Engineer: What is the target?

Analyst: A TNase-like domain-containing protein from Bacillaceae, possibly just one domain of it.

Engineer: The target sequence is: MQPYFYNAECIGVTDGDTCTVKIDVGFGFSTIQKLRFLGVNTPERHVEGYEEATQFTEDKILNKEIIINTHKKDAFGRWLADIYYKEDDAYRSLNEDLLTNELAVVYK

The starting minibinder, 65 residues long, is: QEEEEEEEEEEAEAYGLKKEEMARMLRKLLKLAKEGDERAIRGLHLFGLGPDEEEVEAFIARILA

A model of the two together, with the target as the first chain:
């Protein structure tokens, strides 16, 4: 079963497509893990757009409860994930919002 | 060696857990997962583990070493 959904709290943002979360394992436990947002690529440090993409991600998820859908770990130990955040009483895909706001490009 | 021990605690600490707490959690998840508890199976998945005693205990041994 490939897709796994978890409740999590974003506790840190590295850049527009990368963050650190505290994931609810259940049974009274939590774990801290790094996420890489699936299918998108935001500008890296020192590239035009880096600060804008990073700020957008921070504004939407930093220090907030989110829902994540983990797919697989990459070579760097990060979960490739879809990120869902609540805005205006609805959940939105951060992965898609980064693309539609022209803050990220599609990444395969 | 003390540096090696600090590196192992840093691994468990990187997950947000003390190493003994992580070991207790993983053993609980393993027991429940072997009984078919889907929540426990999903919990092990977060650490790259399946409901396999040898795999989970080897991971725990690495954390505690």
């Amino acid at each position: 079963m490939q897709p796994y959904f978890y409740n999590a709290e974003c506790i840190g943002v590295t850049d527009g497509d990368t963050c650190t979360v505290k994931i609810d394992v259940g049974f009274g436990f939590s774990t801290i893990q790094k996420l890489r947002f699936l299918g998108v690529n935001t500008p890296e440090r020192h590239v035009e757009g880096y600060e804008e993409a990073t700020q957008f991600t921070e504004d939407k998820i930093l220090n907030k409860e989110i829902i994540i859908n983990t797919h697989k770990k990459d070579a760097f130990g990060r979960w490739l994930a879809d990120i869902y955040y609540k805005e205006d009483d609805a959940y939105r895909s951060l992965n898609e919002d980064l693309l539609t706001n022209e803050l990220a490009v599609v990444y395969k | 060696q003390e540096e090696e021990e600090e590196e192992e605690e840093e691994e468990a600490e990187a997950y947000g857990l003390k190493k003994e707490e992580m070991a207790r959690m993983l053993r609980k998840l393993l027991k429940l997962a072997k009984e078919g508890d889907e929540r426990a199976i999903r919990g092990l998945h977060l650490f790259g583990l399946g409901p396999d005693e040898e795999e989970v205990e080897a991971f725990i041994a690495r954390i505690l070493a």

Where is the site?

Analyst: It spans strands bearing target Y6, I23, V25, F29, T31, Q33 and W79, and loops bearing Y4 and F27. All structures and outcomes here are model predictions, not experimental measurements.

Engineer: The first candidate has K to R at position 34, a helix 2 residue with no steady target contact. True or false: predicted binding weakens.

Analyst: True. Arginine makes no steady contact either, so the interface doesn't explain the loss.

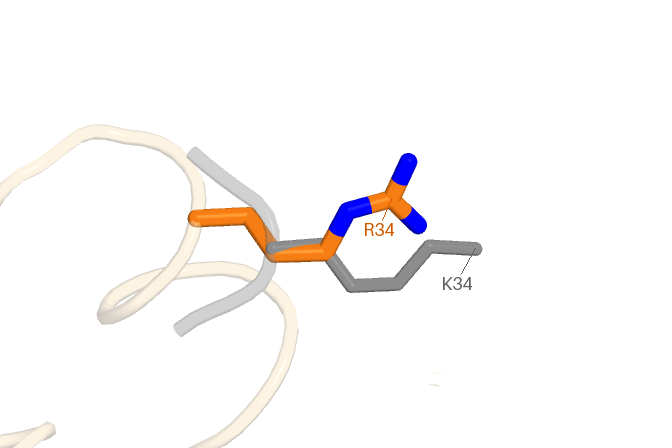
K to R at position 34, with no target residue nearby; close-ups show old side chains gray, new ones orange and target residues blue. In every panel, a dashed line is a polar contact in that particular model; the description keeps to bonds found in a majority of the models.

Engineer: Next come Y to S at position 15 and F to R at 47. Binder Y15, in helix 1, packs against target Q33 and hydrogen-bonds to T31 and I32; F47, in helix 3, rests on T31. Is the modelled grip tighter?

Analyst: Seemingly not; it loosens greatly, with no reliable pose. Losing either aromatic ring could be responsible.

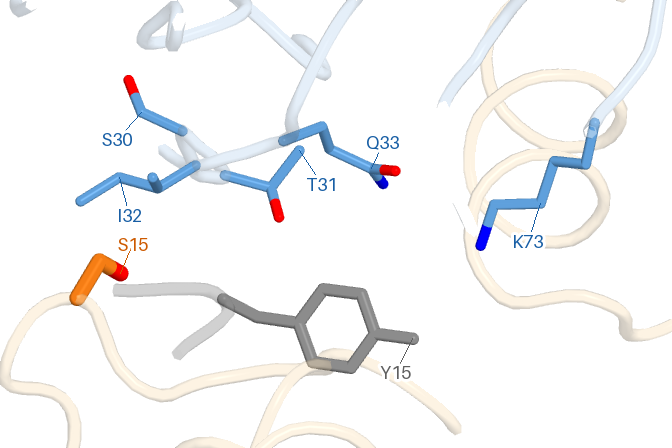
Y to S at position 15, overlaid on the parent's pose, near target T31, I32 and Q33.

Engineer: Binder R42, in helix 3, lies against target Y4 and Y6 and hydrogen-bonds to the Y6 backbone. Does R to Q at position 42 weaken predicted binding?

Analyst: Yes, greatly, and placement becomes uncertain. In this parent, the shorter side chain may cover those tyrosines less well.

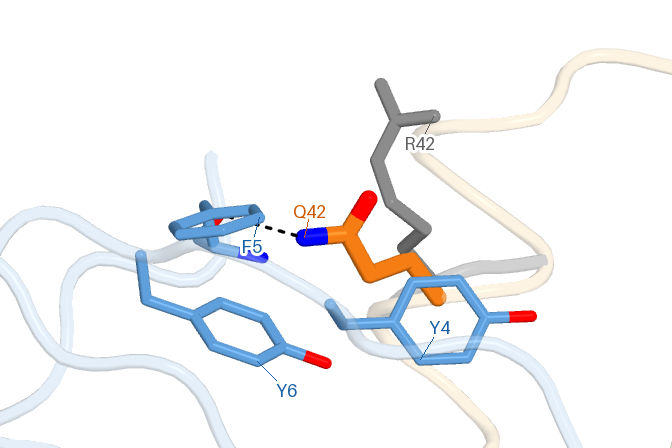
R to Q at position 42, near target Y4 and Y6.

Engineer: Binder A40, in helix 3, touches target F27. With only A to V at position 40, would computed binding remain the same?

Analyst: No, it would fall sharply, leaving no dependable pose. A branched side chain probably crowds the ring.

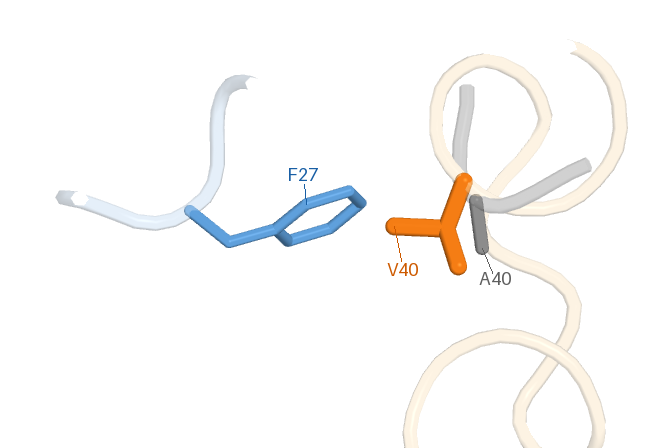
A to V at position 40, overlaid on the parent's pose, beside target F27.

Engineer: Binder L32 meets target F27 from helix 2. Does L to A at position 32 improve predicted recognition?

Analyst: No, recognition worsens greatly, without a settled pose. Alanine is likely too short to cover the phenylalanine.

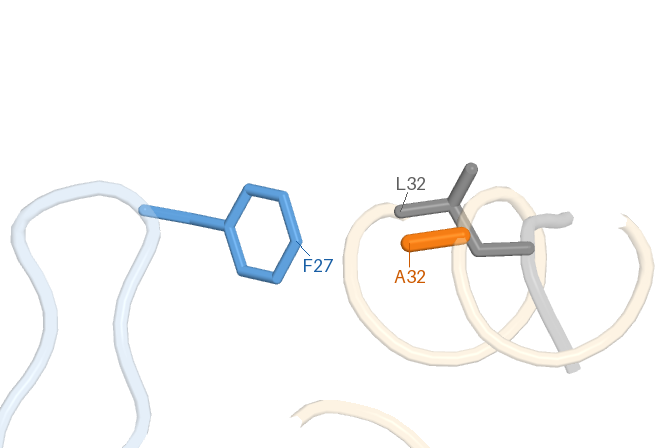
L to A at position 32, beside target F27.

Engineer: Take A to K at position 14 with L to V at 29. Binder A14, in helix 1, grazes target I32; L29, in helix 2, contacts V25 and F27. True or false: predicted binding weakens.

Analyst: True, by a lot, and docking is uncertain. Valine may fall short of that hydrophobic patch, though lysine could share the blame.

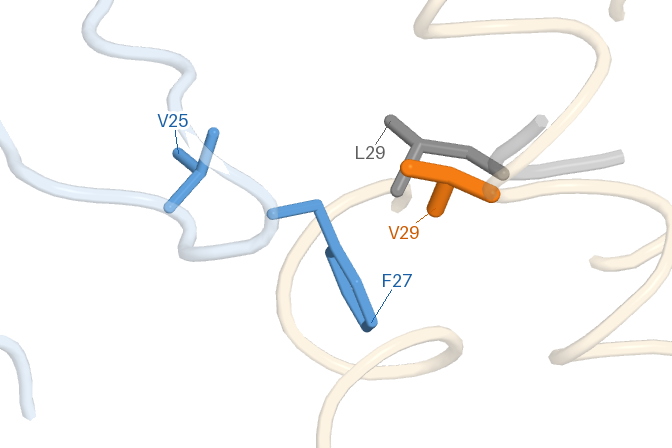
L to V at position 29, near target V25 and F27.

Engineer: Back to the alanine against target F27: does A to E at position 40 tighten the modelled hold?

Analyst: Seemingly not; it loosens drastically, with no convincing pose. Valine and glutamate are both larger than alanine, suggesting limited room.

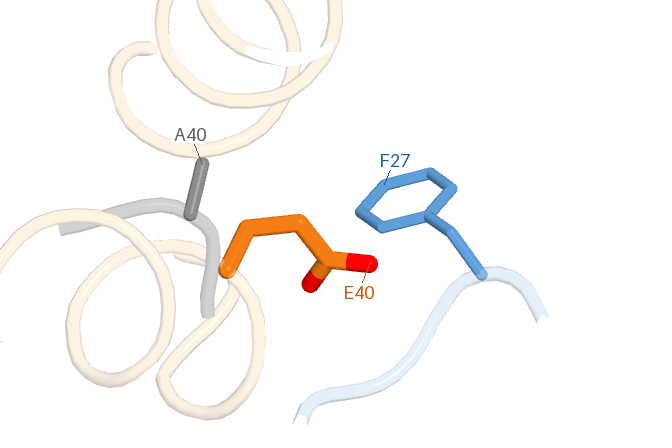
A to E at position 40, beside target F27.

Engineer: Consider Y to I at position 15, along target T31 to Q33, plus M to Q at 25, where helix 2 touches target F29. Is expected binding weaker?

Analyst: Yes, much weaker, and the pose is unresolved. Losing the tyrosine ring or putting a polar amide against F29 could each hurt.

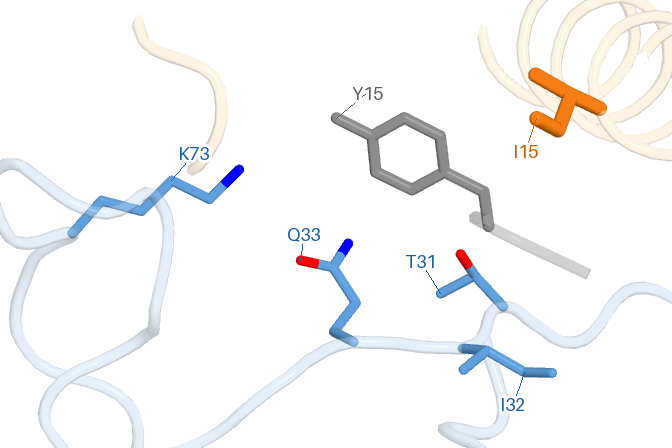
Y to I at position 15, overlaid on the parent's pose, near target T31, I32 and Q33.

Engineer: In helix 3, binder R39 leans on target F27, and H45 on Y4 and W79. With R to Y at position 39 and H to F at 45, would predicted binding stay level?

Analyst: No, it would drop steeply, with no trustworthy placement. These aromatic replacements may fit poorly, but their effects can't be separated.

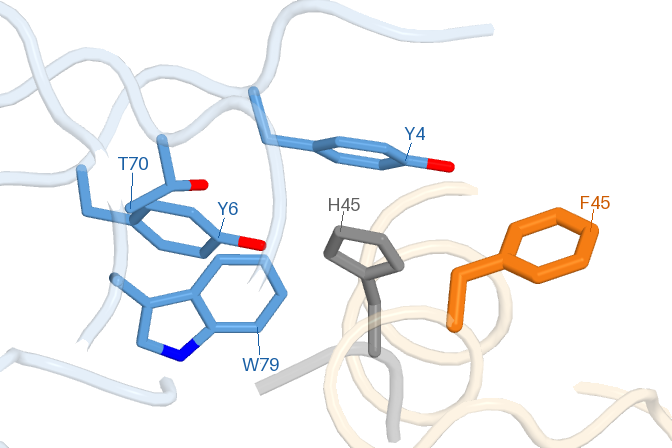
H to F at position 45, overlaid on the parent's pose, near target Y4, Y6 and W79.

Engineer: Does R to H at position 42, against target Y4 and Y6, improve computed recognition?

Analyst: No, it becomes far worse, and the pose is doubtful. A short, rigid ring may not reproduce arginine's packing and backbone bond.

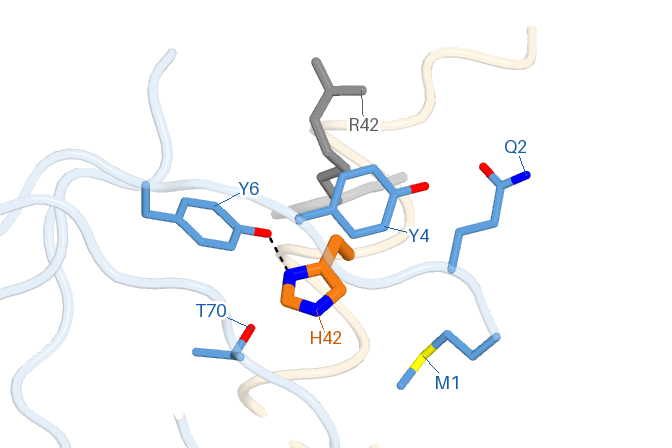
R to H at position 42, near target Y4 and Y6.

Engineer: Binder L46, in helix 3, contacts target Y6 and I23 and has a backbone hydrogen bond with Q33. True or false: L to G at position 46 weakens predicted binding.

Analyst: True, severely, with no clear pose. Glycine probably leaves a hydrophobic gap and may loosen the helix.

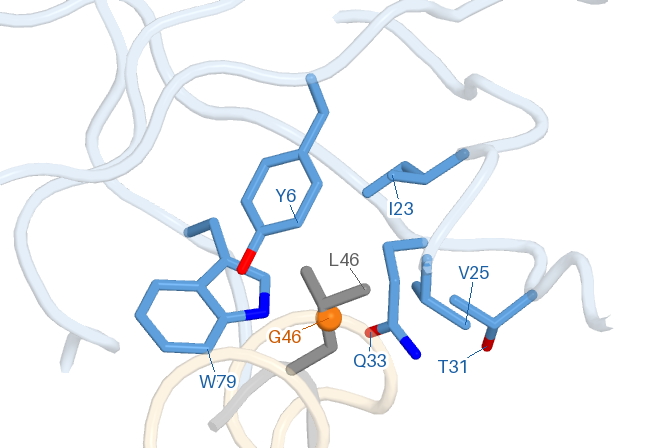
L to G at position 46, near target Y6, I23 and Q33.

Engineer: Binder D37, in a loop, just brushes target F27. Does D to N at position 37 give a tighter modelled hold?

Analyst: Seemingly yes, and this becomes the parent. The contact stays marginal; perhaps a neutral amide suits the ring's surroundings better than a negative charge.

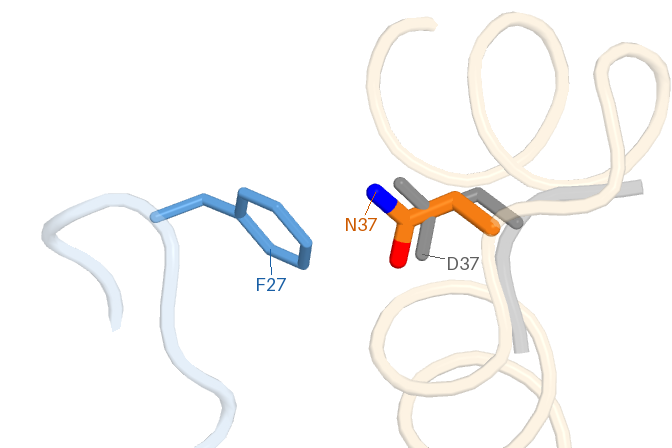
D to N at position 37, beside target F27.

Engineer: Another loop residue, binder L17, skims target S30. Does L to M at position 17 weaken expected binding?

Analyst: No, it strengthens, so M17 joins N37 in the parent. Methionine lightly touches target S30 and T31, and binder L46 gains contact with V25. The flexible side chain may let the surfaces settle closer.

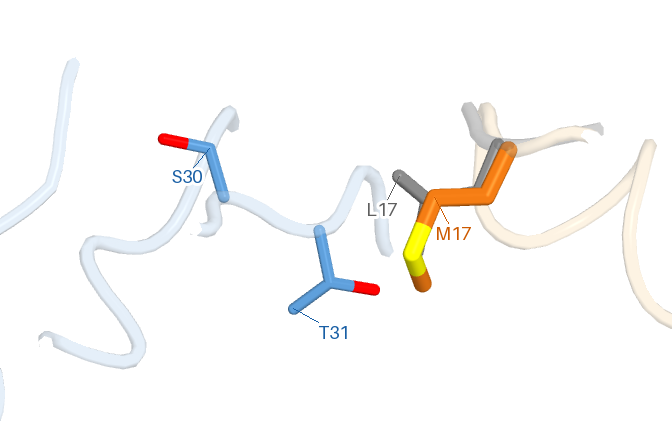
L to M at position 17, near target S30 and T31.

Engineer: Binder L49, in a loop, has no lasting target contact. With L to F at position 49 alone, would predicted binding be unchanged?

Analyst: No, it would fall greatly. F49 also lacks steady contact, while binder R39 gains hydrogen bonds to the backbones of target D24 and V25, and F47 reaches V25. Those gains don't explain the decline.

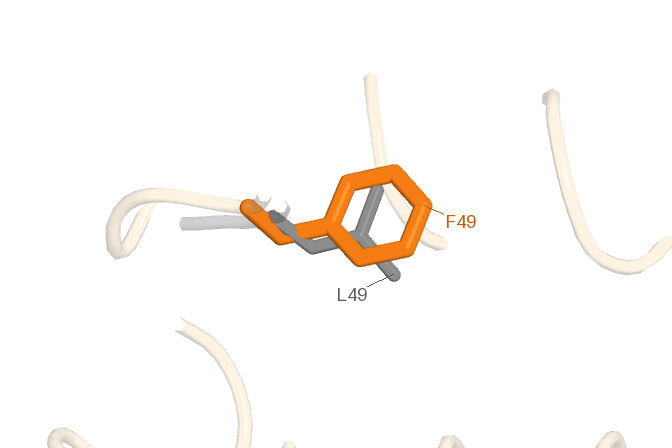
L to F at position 49, with no target residue nearby.

Engineer: Now R to I at position 42 and H to Q at 45. The arginine meets target Y4 and Y6; the histidine here touches M1, Y4 and W79. Does modelled recognition improve?

Analyst: No, it worsens sharply, without a credible pose. Isoleucine cannot hydrogen-bond through its side chain and glutamine lacks a ring; either might matter.

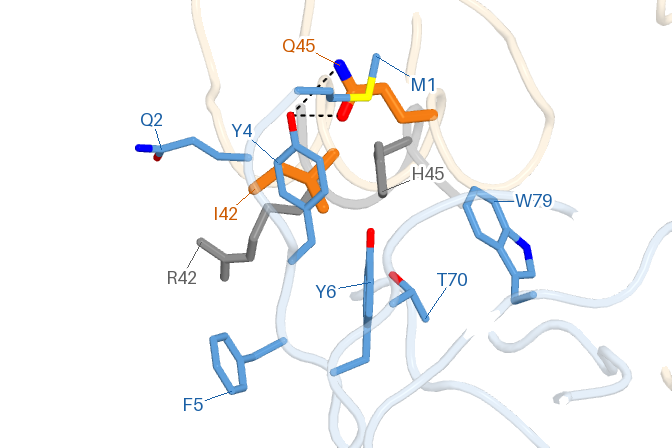
R to I at position 42 and H to Q at 45, near target Y4, Y6 and W79.

Engineer: R to Q at position 42 returns on the current parent, where arginine still engages target Y4 and Y6. True or false: predicted binding weakens.

Analyst: False; it barely shifts, and the parent keeps R42. Glutamine preserves the packing and the Y6 backbone bond. With N37 and M17 present, the interface may be secure enough to tolerate it.

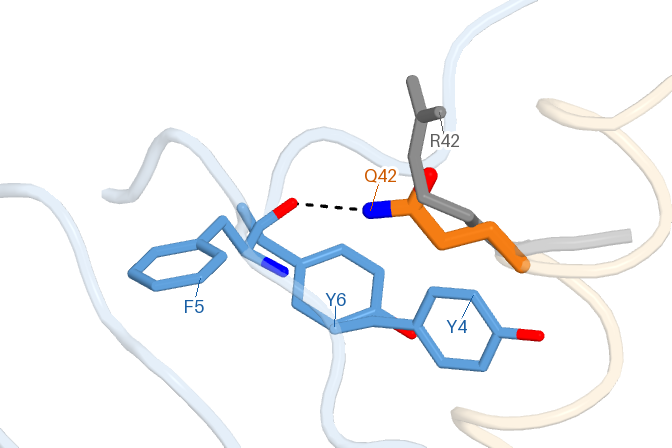
R to Q at position 42, near target Y4 and Y6.

Engineer: What about N to L at position 37 with R to I at 39? Binder N37 grazes target F27; R39 lies against it and now forms a salt bridge with D24. Is the computed grip tighter?

Analyst: Seemingly not; it is far looser, with uncertain docking. Isoleucine cannot make that salt bridge, though leucine may also contribute.

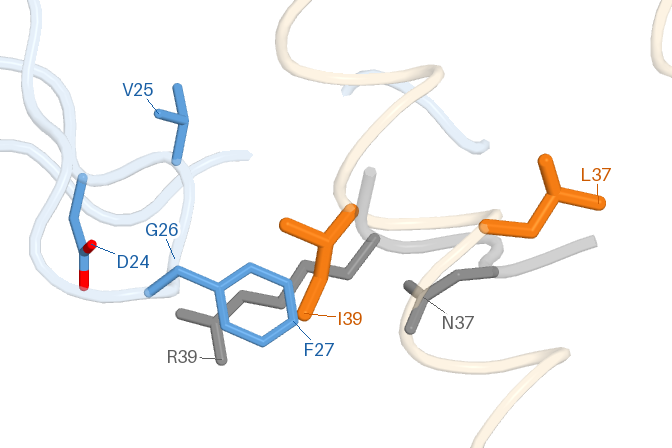
N to L at position 37 and R to I at 39, near target D24 and F27.

Engineer: Binder loop residues E7 and G48 make no steady target contact. Do E to D at position 7 and G to E at 48 weaken predicted binding?

Analyst: No, it strengthens, and both are kept. E48 packs against target K73 and W79 and forms a salt bridge with K73, while D7 makes no steady contact. That charge pair is a plausible cause, but neither substitution appears alone.

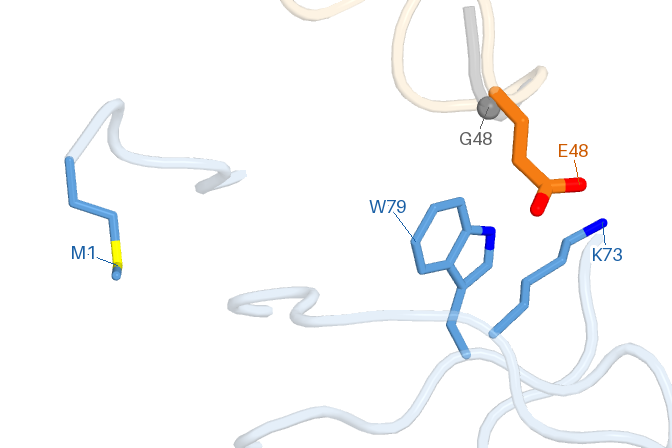
G to E at position 48, near target K73 and W79.

Engineer: Which design is best overall?

Analyst: That last candidate, carrying D7, M17, N37 and E48. Its predicted binding is far better than the start's, with a confidently modelled interface. Its sequence is: QEEEEEDEEEEAEAYGMKKEEMARMLRKLLKLAKEGNERAIRGLHLFELGPDEEEVEAFIARILA

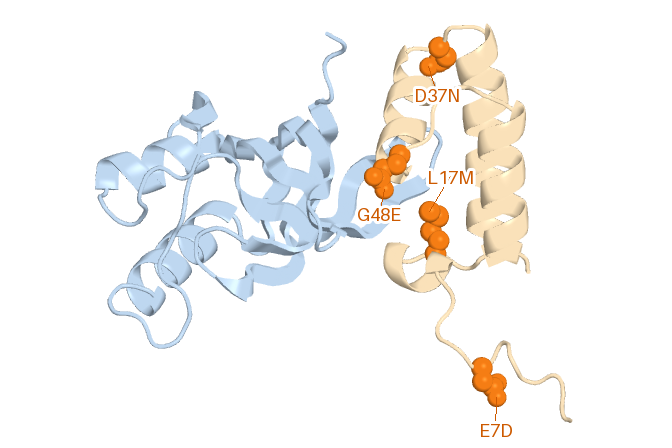
The final complex, target pale blue and binder pale orange, with changed side chains as orange spheres.

Engineer: So what does this target want from a binder?

Analyst: The predictions favor a snug enclosure for target F27, with binder L32 supplying hydrophobic bulk and A40 staying small. Binder L46 should cover target Y6 and I23, while position 42 favors a long hydrogen-bonding side chain, with glutamine matching arginine only in the improved parent.

Binder Y15 and F47 along the T31 strand, M25 against F29, L29 and R39 against F27, and H45 against Y4 and W79 seem worth keeping, though all change only in pairs. At the rim, the predictions favor neutral N37, flexible M17 and probably acidic E48 facing target K73. They disfavor enlarging position 40, stripping the leucines at 32 or 46, and putting histidine at 42, arginine at 34 or phenylalanine at 49.